# Side-chain replacements in a minibinder against Helicobacter PurS

The binder covered a surface formed mainly by two helical stretches and an adjoining loop on PurS, a subunit of phosphoribosylformylglycinamidine synthase from Helicobacter. All structures and outcomes here were computer predictions, with nothing measured.

Target sequence: MRYDIAIEVSTRDGVLNPESKAILQALQGHDFAVSKLTMNKRFYLTLEAKDKVEAQNLAKDMCEDFLANPIIQDYTIKVQEA

Starting binder, 66 residues in two helices: SKEELKAKMAKELEEFRLEYTAQFSEYIKKLAAAGLDPKRLKRKKGNFRRYLAEIQATYSFLIDSL

In silico complex, binder last:
């Protein structure tokens, strides 16, 4: 069974994203009047799984091991039959 | 000044690296104690190193741009 999966990875609330902070500071250093900057990643993939529960578990493992850094990032997973 | 900003950014990167490494070490210890598959532990360590390298590269580029 094919499943379409959408994953969003974001910085956990209350945790500063160091990349966003660095970019913001550099922009200000170049005299851009920027006061706030945030960034997230989105992944869209299709996989084969026996059922939806297996697809969700596979997607969770992908996030935990590859796509996100659980210490400082949160992720959301949406699974739909392709 | 731009030189002050560069120094501030370099210090922030080092502080982040040290803090994140300490937090990751505790995270991995907890997972190992809970019996997580060693292959998964290895993947998490690889992903940790990759993320740090990406952050370091971003900081280096931005500091050089100033």
């Amino acid at each position: 069974m094919r499943y379409d999966i959408a994953i969003e990875v974001s910085t956990r609330d209350g945790v500063l994203n160091p990349e966003s902070k660095a970019i913001l500071q550099a922009l200000q250093g170049h005299d851009f009047a920027v006061s706030k900057l945030t960034m997230n990643k989105r992944f869209y993939l299709t996989l084969e799984a026996k059922d939806k529960v297996e697809a969700q578990n596979l997607a969770k493992d992908m996030c935990e091991d590859f796509l996100a850094n659980p210490i400082i990032q949160d992720y959301t997973i949406k699974v739909q039959e392709a | 000044s731009k030189e002050e900003l560069k120094a501030k950014m370099a210090k922030e990167l080092e502080e982040f690296r040290l803090e994140y490494t300490a937090q990751f070490s505790e995270y991995i210890k907890k997972l190992a104690a809970a019996g997580l598959d060693p292959k998964r532990l290895k993947r998490k360590k690889g992903n940790f190193r990759r993320y740090l390298a990406e952050i370091q590269a971003t900081y280096s580029f931005l500091i050089d741009s100033l």

Each mutant was made from the parent sequence, meaning the best design at that point, and was carried forward only where stated.

1. Glu12Gln/Ile55Val scored above the starting design and became the parent sequence. In binder helix 1, Gln12 gave up the salt bridge to target Lys21 but still lay against it and hydrogen-bonded to target Gln25. In helix 2, the smaller Val55 touched target Pro18 but no longer Glu19. These losses did not explain the improvement.

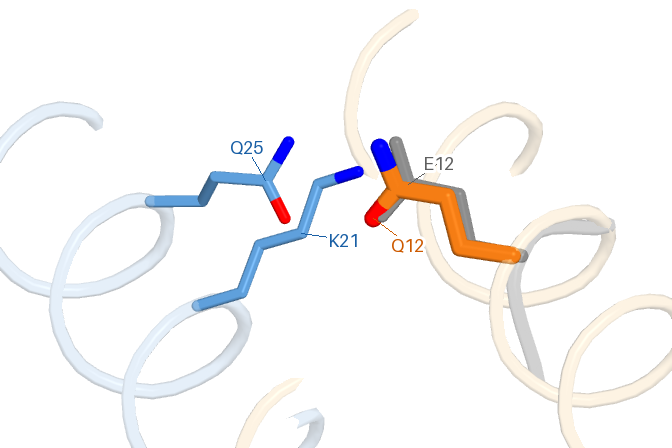
Glu12Gln beside target Lys21 and Gln25, with the old side chain gray, the new one orange and target residues blue. In every panel, a dashed line is a polar contact in that particular model; the discussion ignores those that don't recur across predictions.

2. Arg40Tyr/Leu66Asn scored far below the parent sequence. Neutral tyrosine could not reproduce the arginine's salt bridges to target Asp61 and Asp65. At the binder's tail, Asn66 traded packing against target Gly29 and His30 for a hydrogen bond to His30. Either replacement could have been costly.

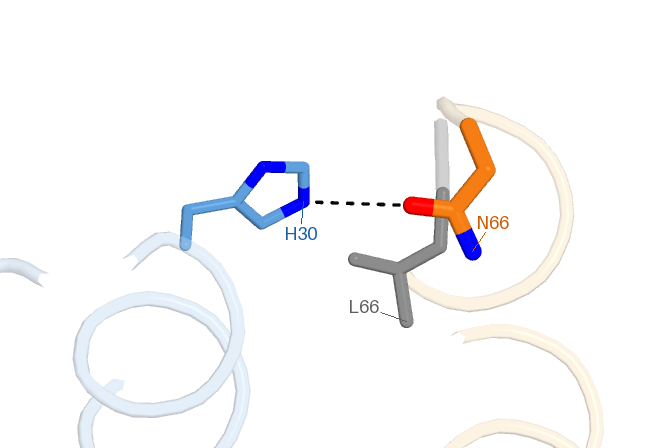
Leu66Asn near target His30, with the old binder overlaid on the new pose.

3. Phe16His/Leu66Ile also came in far below the parent sequence. The more polar His16 stayed against target Pro18 but lost Ile72, while Ile66 met target Ala26 instead of Gly29 and His30. Binder Ser65 also lost a hydrogen bond to target His30, so the changes spanned both helices.

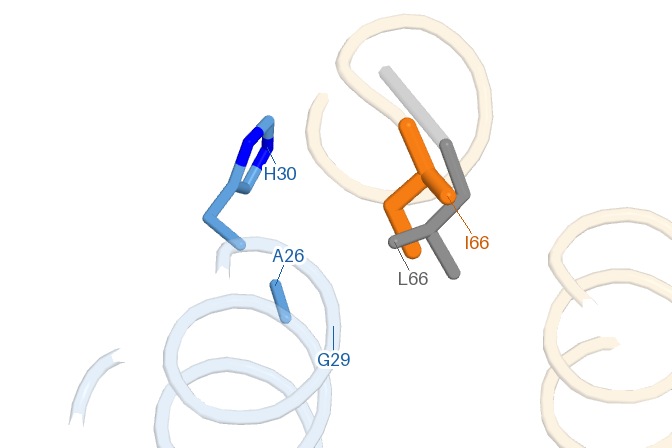
Leu66Ile with target Ala26, Gly29 and His30.

4. With Phe16Arg/Glu54Pro, the mutant scored far below the parent sequence. Binder Phe16 had rested on target Pro18 and Ile72, and binder Glu54 had paired with target Lys41. The mutant could not be placed reliably, leaving its contacts unknown. A charge at a nonpolar site and a proline within a helix were both plausible causes.

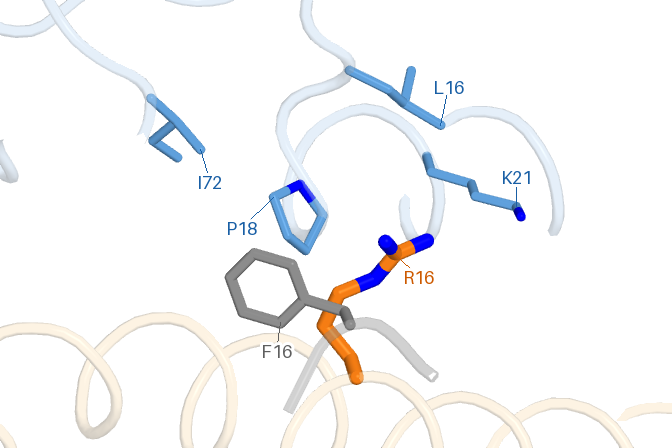
Phe16Arg with target Leu16, Pro18, Lys21 and Ile72.

5. Met9Arg alone scored far below the parent sequence. Methionine had packed against target Ala22, whereas arginine only grazed target Gln25 and Ala26, and binder Leu5 lost its contact with Gln25. The small alanine side chain probably favored a nonpolar partner.

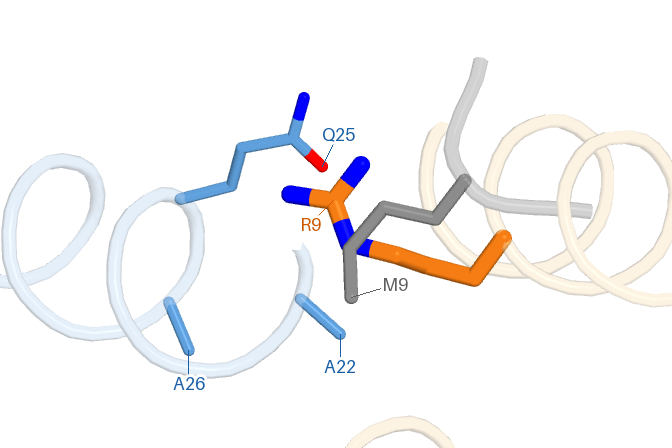
Met9Arg near target Ala22, Gln25 and Ala26.

6. Phe24Ile/Lys44Glu fell far below the parent sequence. Binder residue 24 still touched target Ile71. The charge reversal, however, removed salt bridges to target Glu64 and Asp65 and put a carboxylate beside Asp65. Lost attraction and added repulsion were the likelier explanation, although Lys44Glu was not tested alone.

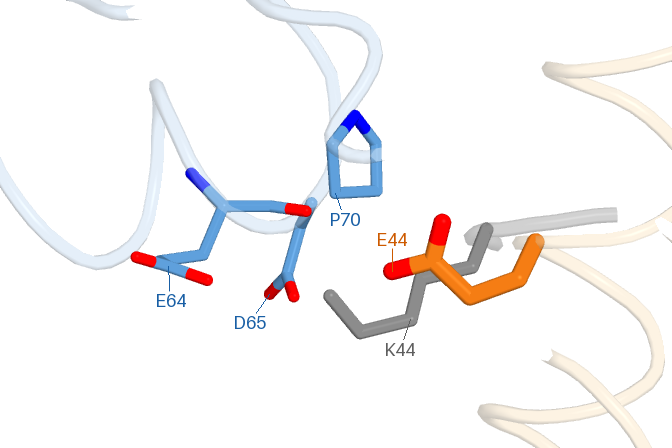
Lys44Glu with target Glu64, Asp65 and Pro70.

7. Phe16Val/Arg43Met scored about level with the parent sequence, which was retained. Binder Val16 kept target Pro18 but lost Ile72. Binder Met43 preserved the packing against target Asp65 and Phe66 without the salt bridge, suggesting that packing mattered more than charge there.

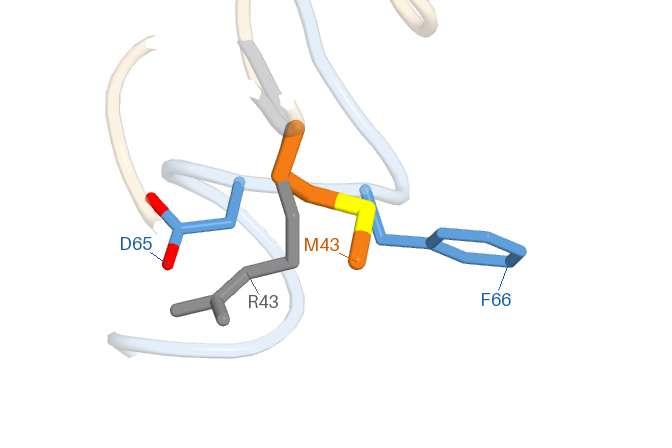
Arg43Met beside target Asp65 and Phe66.

8. The single replacement Arg40Asp scored below the parent sequence. Salt bridges to target Asp61 and Asp65 gave way to a negative charge near Asp65, and binder Lys44 lost its hydrogen bond to the backbone of target Glu64. This acidic patch appeared to prefer a positive partner.

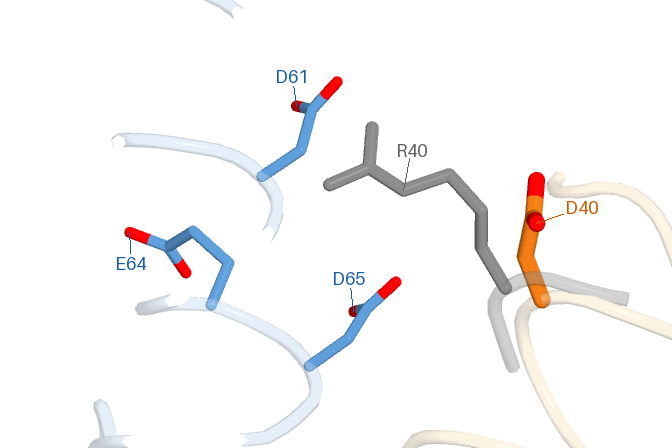
Arg40Asp with target Asp61, Glu64 and Asp65.

9. Tyr51Phe/Glu54Ile placed the mutant below the parent sequence. Binder Phe51 extended its packing from target Ile72 to Pro18 and Asn69, but Ile54 forfeited the salt bridge to target Lys41 and only brushed target Glu19. The lost charge pair may have outweighed the added packing.

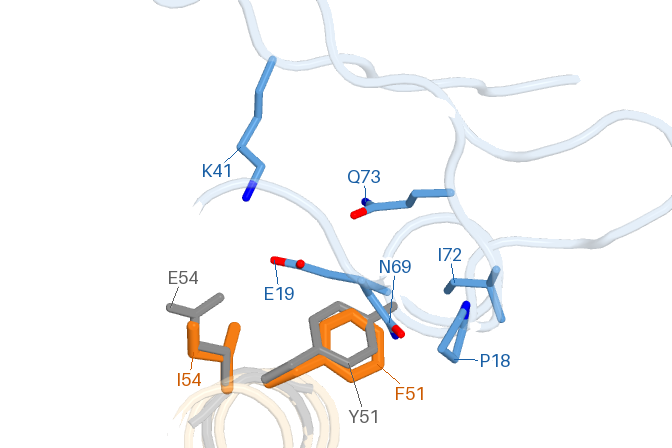
Tyr51Phe/Glu54Ile among target Pro18, Glu19, Lys41, Asn69, Ile72 and Gln73.

10. Lys44Asn/Thr58Val scored far below the parent sequence. Asparagine offered only a hydrogen bond to target Asp65, where lysine had formed salt bridges to Glu64 and Asp65. Valine, shaped like threonine but lacking its hydroxyl, touched target Glu19 without hydrogen-bonding to it. Both polar losses may have contributed.

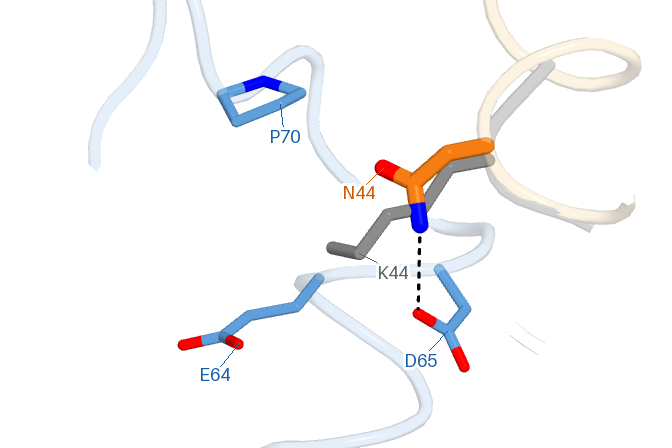
Lys44Asn near target Glu64, Asp65 and Pro70.

11. Lys8Tyr/Gln12Asn left the score essentially unchanged, and the parent sequence stayed. Binder Tyr8 settled against target Gln25, which lysine had scarcely reached. The shorter Asn12 lost the hydrogen bond to target Gln25 and most contact with Lys21. The effects may have cancelled.

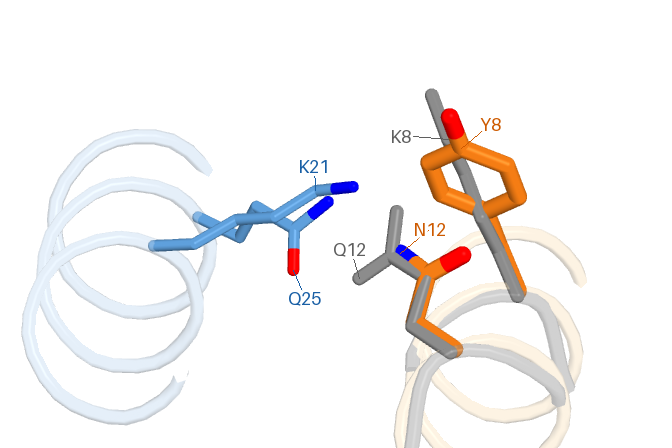
Lys8Tyr/Gln12Asn beside target Lys21 and Gln25.

12. Leu62Ala scored above the parent sequence and took its place. Leucine had contacted target Ala22, Ile23 and Ala26, while alanine reached only Ala22. Binder Thr58 picked up target Ile23, and binder Leu66 picked up target Ala26, so removing bulk may have let the helix seat better. The gain came despite losses elsewhere, including the salt bridge from binder Arg40 to target Asp61.

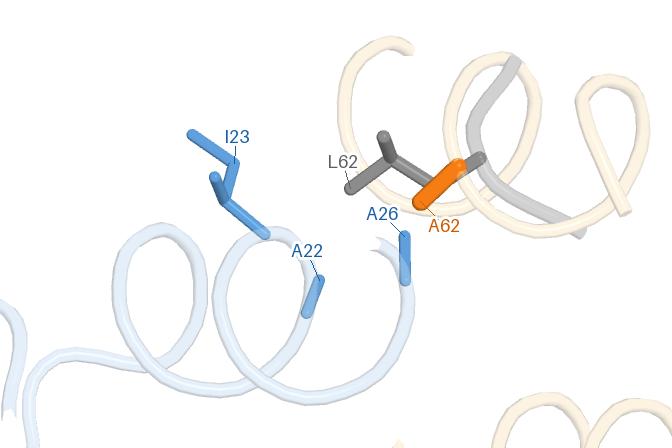
Leu62Ala with target Ala22, Ile23 and Ala26.

13. Arg40Pro/Lys44Arg scored below the new parent sequence. Proline removed the salt bridge to target Asp65 and may have disturbed the binder's helix. Binder Arg44 remained paired with target Glu64 and Asp65 but lacked lysine's hydrogen bond to the Glu64 backbone, so neither replacement could be cleared.

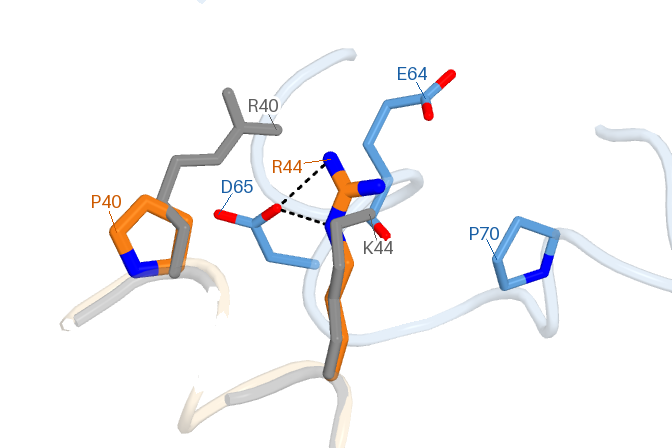
Arg40Pro/Lys44Arg near target Glu64, Asp65 and Pro70.

14. On its own, Thr58Ile dropped the score below that of the parent sequence. Isoleucine maintained the packing against target Glu19 and Ile23 but could not hydrogen-bond to Glu19. This pointed to the threonine hydroxyl as the useful feature.

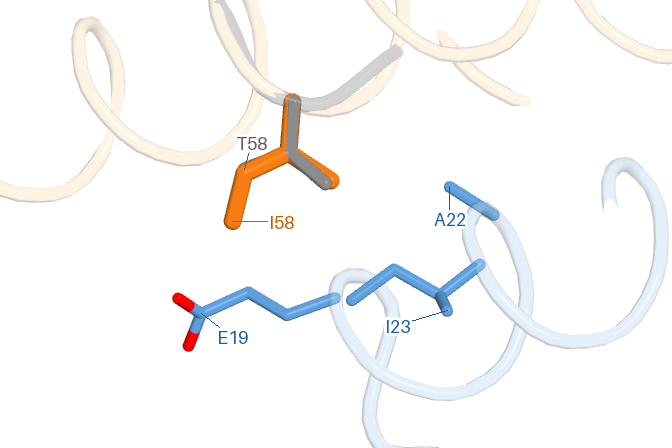
Thr58Ile beside target Glu19, Ala22 and Ile23.

15. Glu19Ser/Tyr20Gln scored above the parent sequence and was carried forward. Binder residue 19 had no persistent target contact before or after, and Gln20, like tyrosine, hydrogen-bonded to target Asn69 and touched Ile71. New packing appeared elsewhere, from binder Asn47, Tyr51 and Val55 to target Asp65, Gln73 and Glu19, respectively. A subtle shift in fit may have helped, but neither replacement could be credited alone.

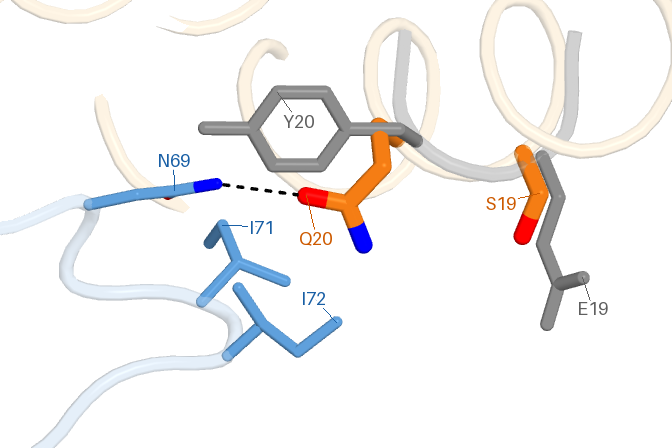
Glu19Ser/Tyr20Gln with target Asn69, Ile71 and Ile72.

16. Gln20Ala scored below this parent sequence. Alanine lost both the hydrogen bond to target Asn69 and the packing against Ile71. The position seemed to need enough length to reach the target loop, probably with a polar tip.

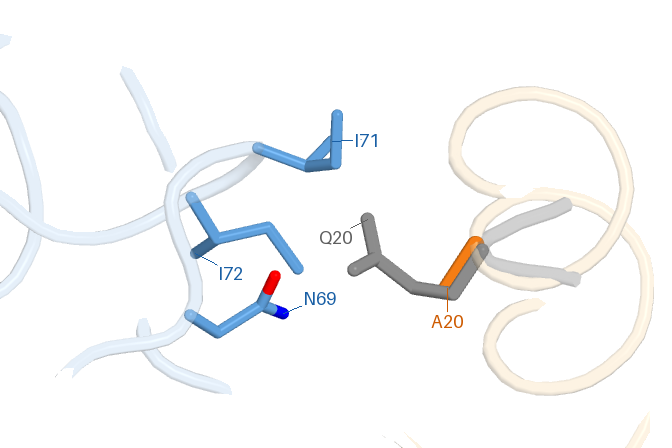
Gln20Ala near target Asn69, Ile71 and Ile72.

17. The Arg50Ala/Thr58Gln mutant scored far below the parent sequence. Alanine removed a positive charge near target Lys41, which might have been expected to help. Glutamine still lay against target Glu19 and Ile23 but, although polar, made no hydrogen bond to Glu19. Binder Tyr59 also lost its bond to the backbone of target Pro18. These losses offered a possible explanation, though the role of Arg50Ala remained unresolved.

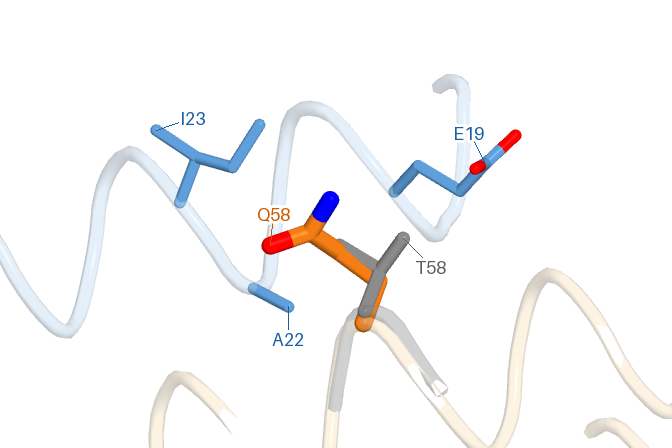
Thr58Gln with target Glu19, Ala22 and Ile23.

The best design was mutant 15, which carried Glu12Gln/Glu19Ser/Tyr20Gln/Ile55Val/Leu62Ala. It scored far above the start, and its interface was predicted with confidence.

Final sequence: SKEELKAKMAKQLEEFRLSQTAQFSEYIKKLAAAGLDPKRLKRKKGNFRRYLAEVQATYSFAIDSL

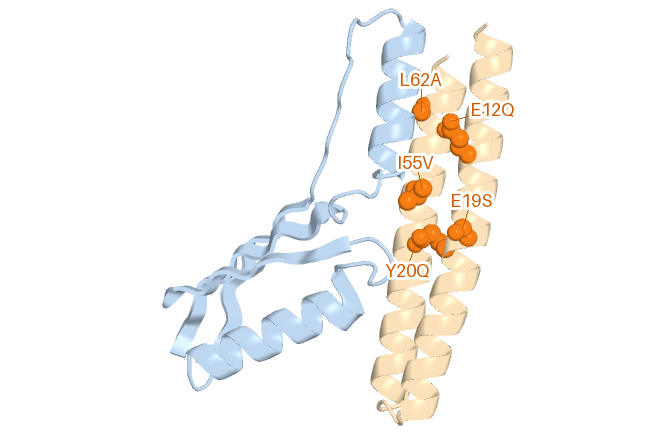
The final complex, with the target pale blue, the binder pale orange and side chains that differ from the start as orange spheres.

Overall, the predictions favored positive side chains at binder positions 40 and 44, facing the acidic patch around target Asp65, while position 43 appeared to tolerate a neutral one that kept the packing. They favored hydrogen bonds from binder Thr58 to target Glu19 and from binder Gln20 to target Asn69. The best design also kept binder Gln12 bonded to target Gln25 and binder Glu54 paired with target Lys41.

Around target Ala22, the predicted preference was for nonpolar binder residues, with methionine at 9 and a small alanine at 62. Binder Phe16, Phe24, Tyr27, Tyr51 and Tyr59 covered target Pro18 and the loop from Asn69 to Ile72, although none was tested alone. The changes to avoid were an acid at 40, arginine at 9, truncation at 20 and loss of the hydroxyl at 58. Paired replacements also argued, less directly, against removing the positive charge at 44, replacing Leu66 or putting proline into binder helix 2.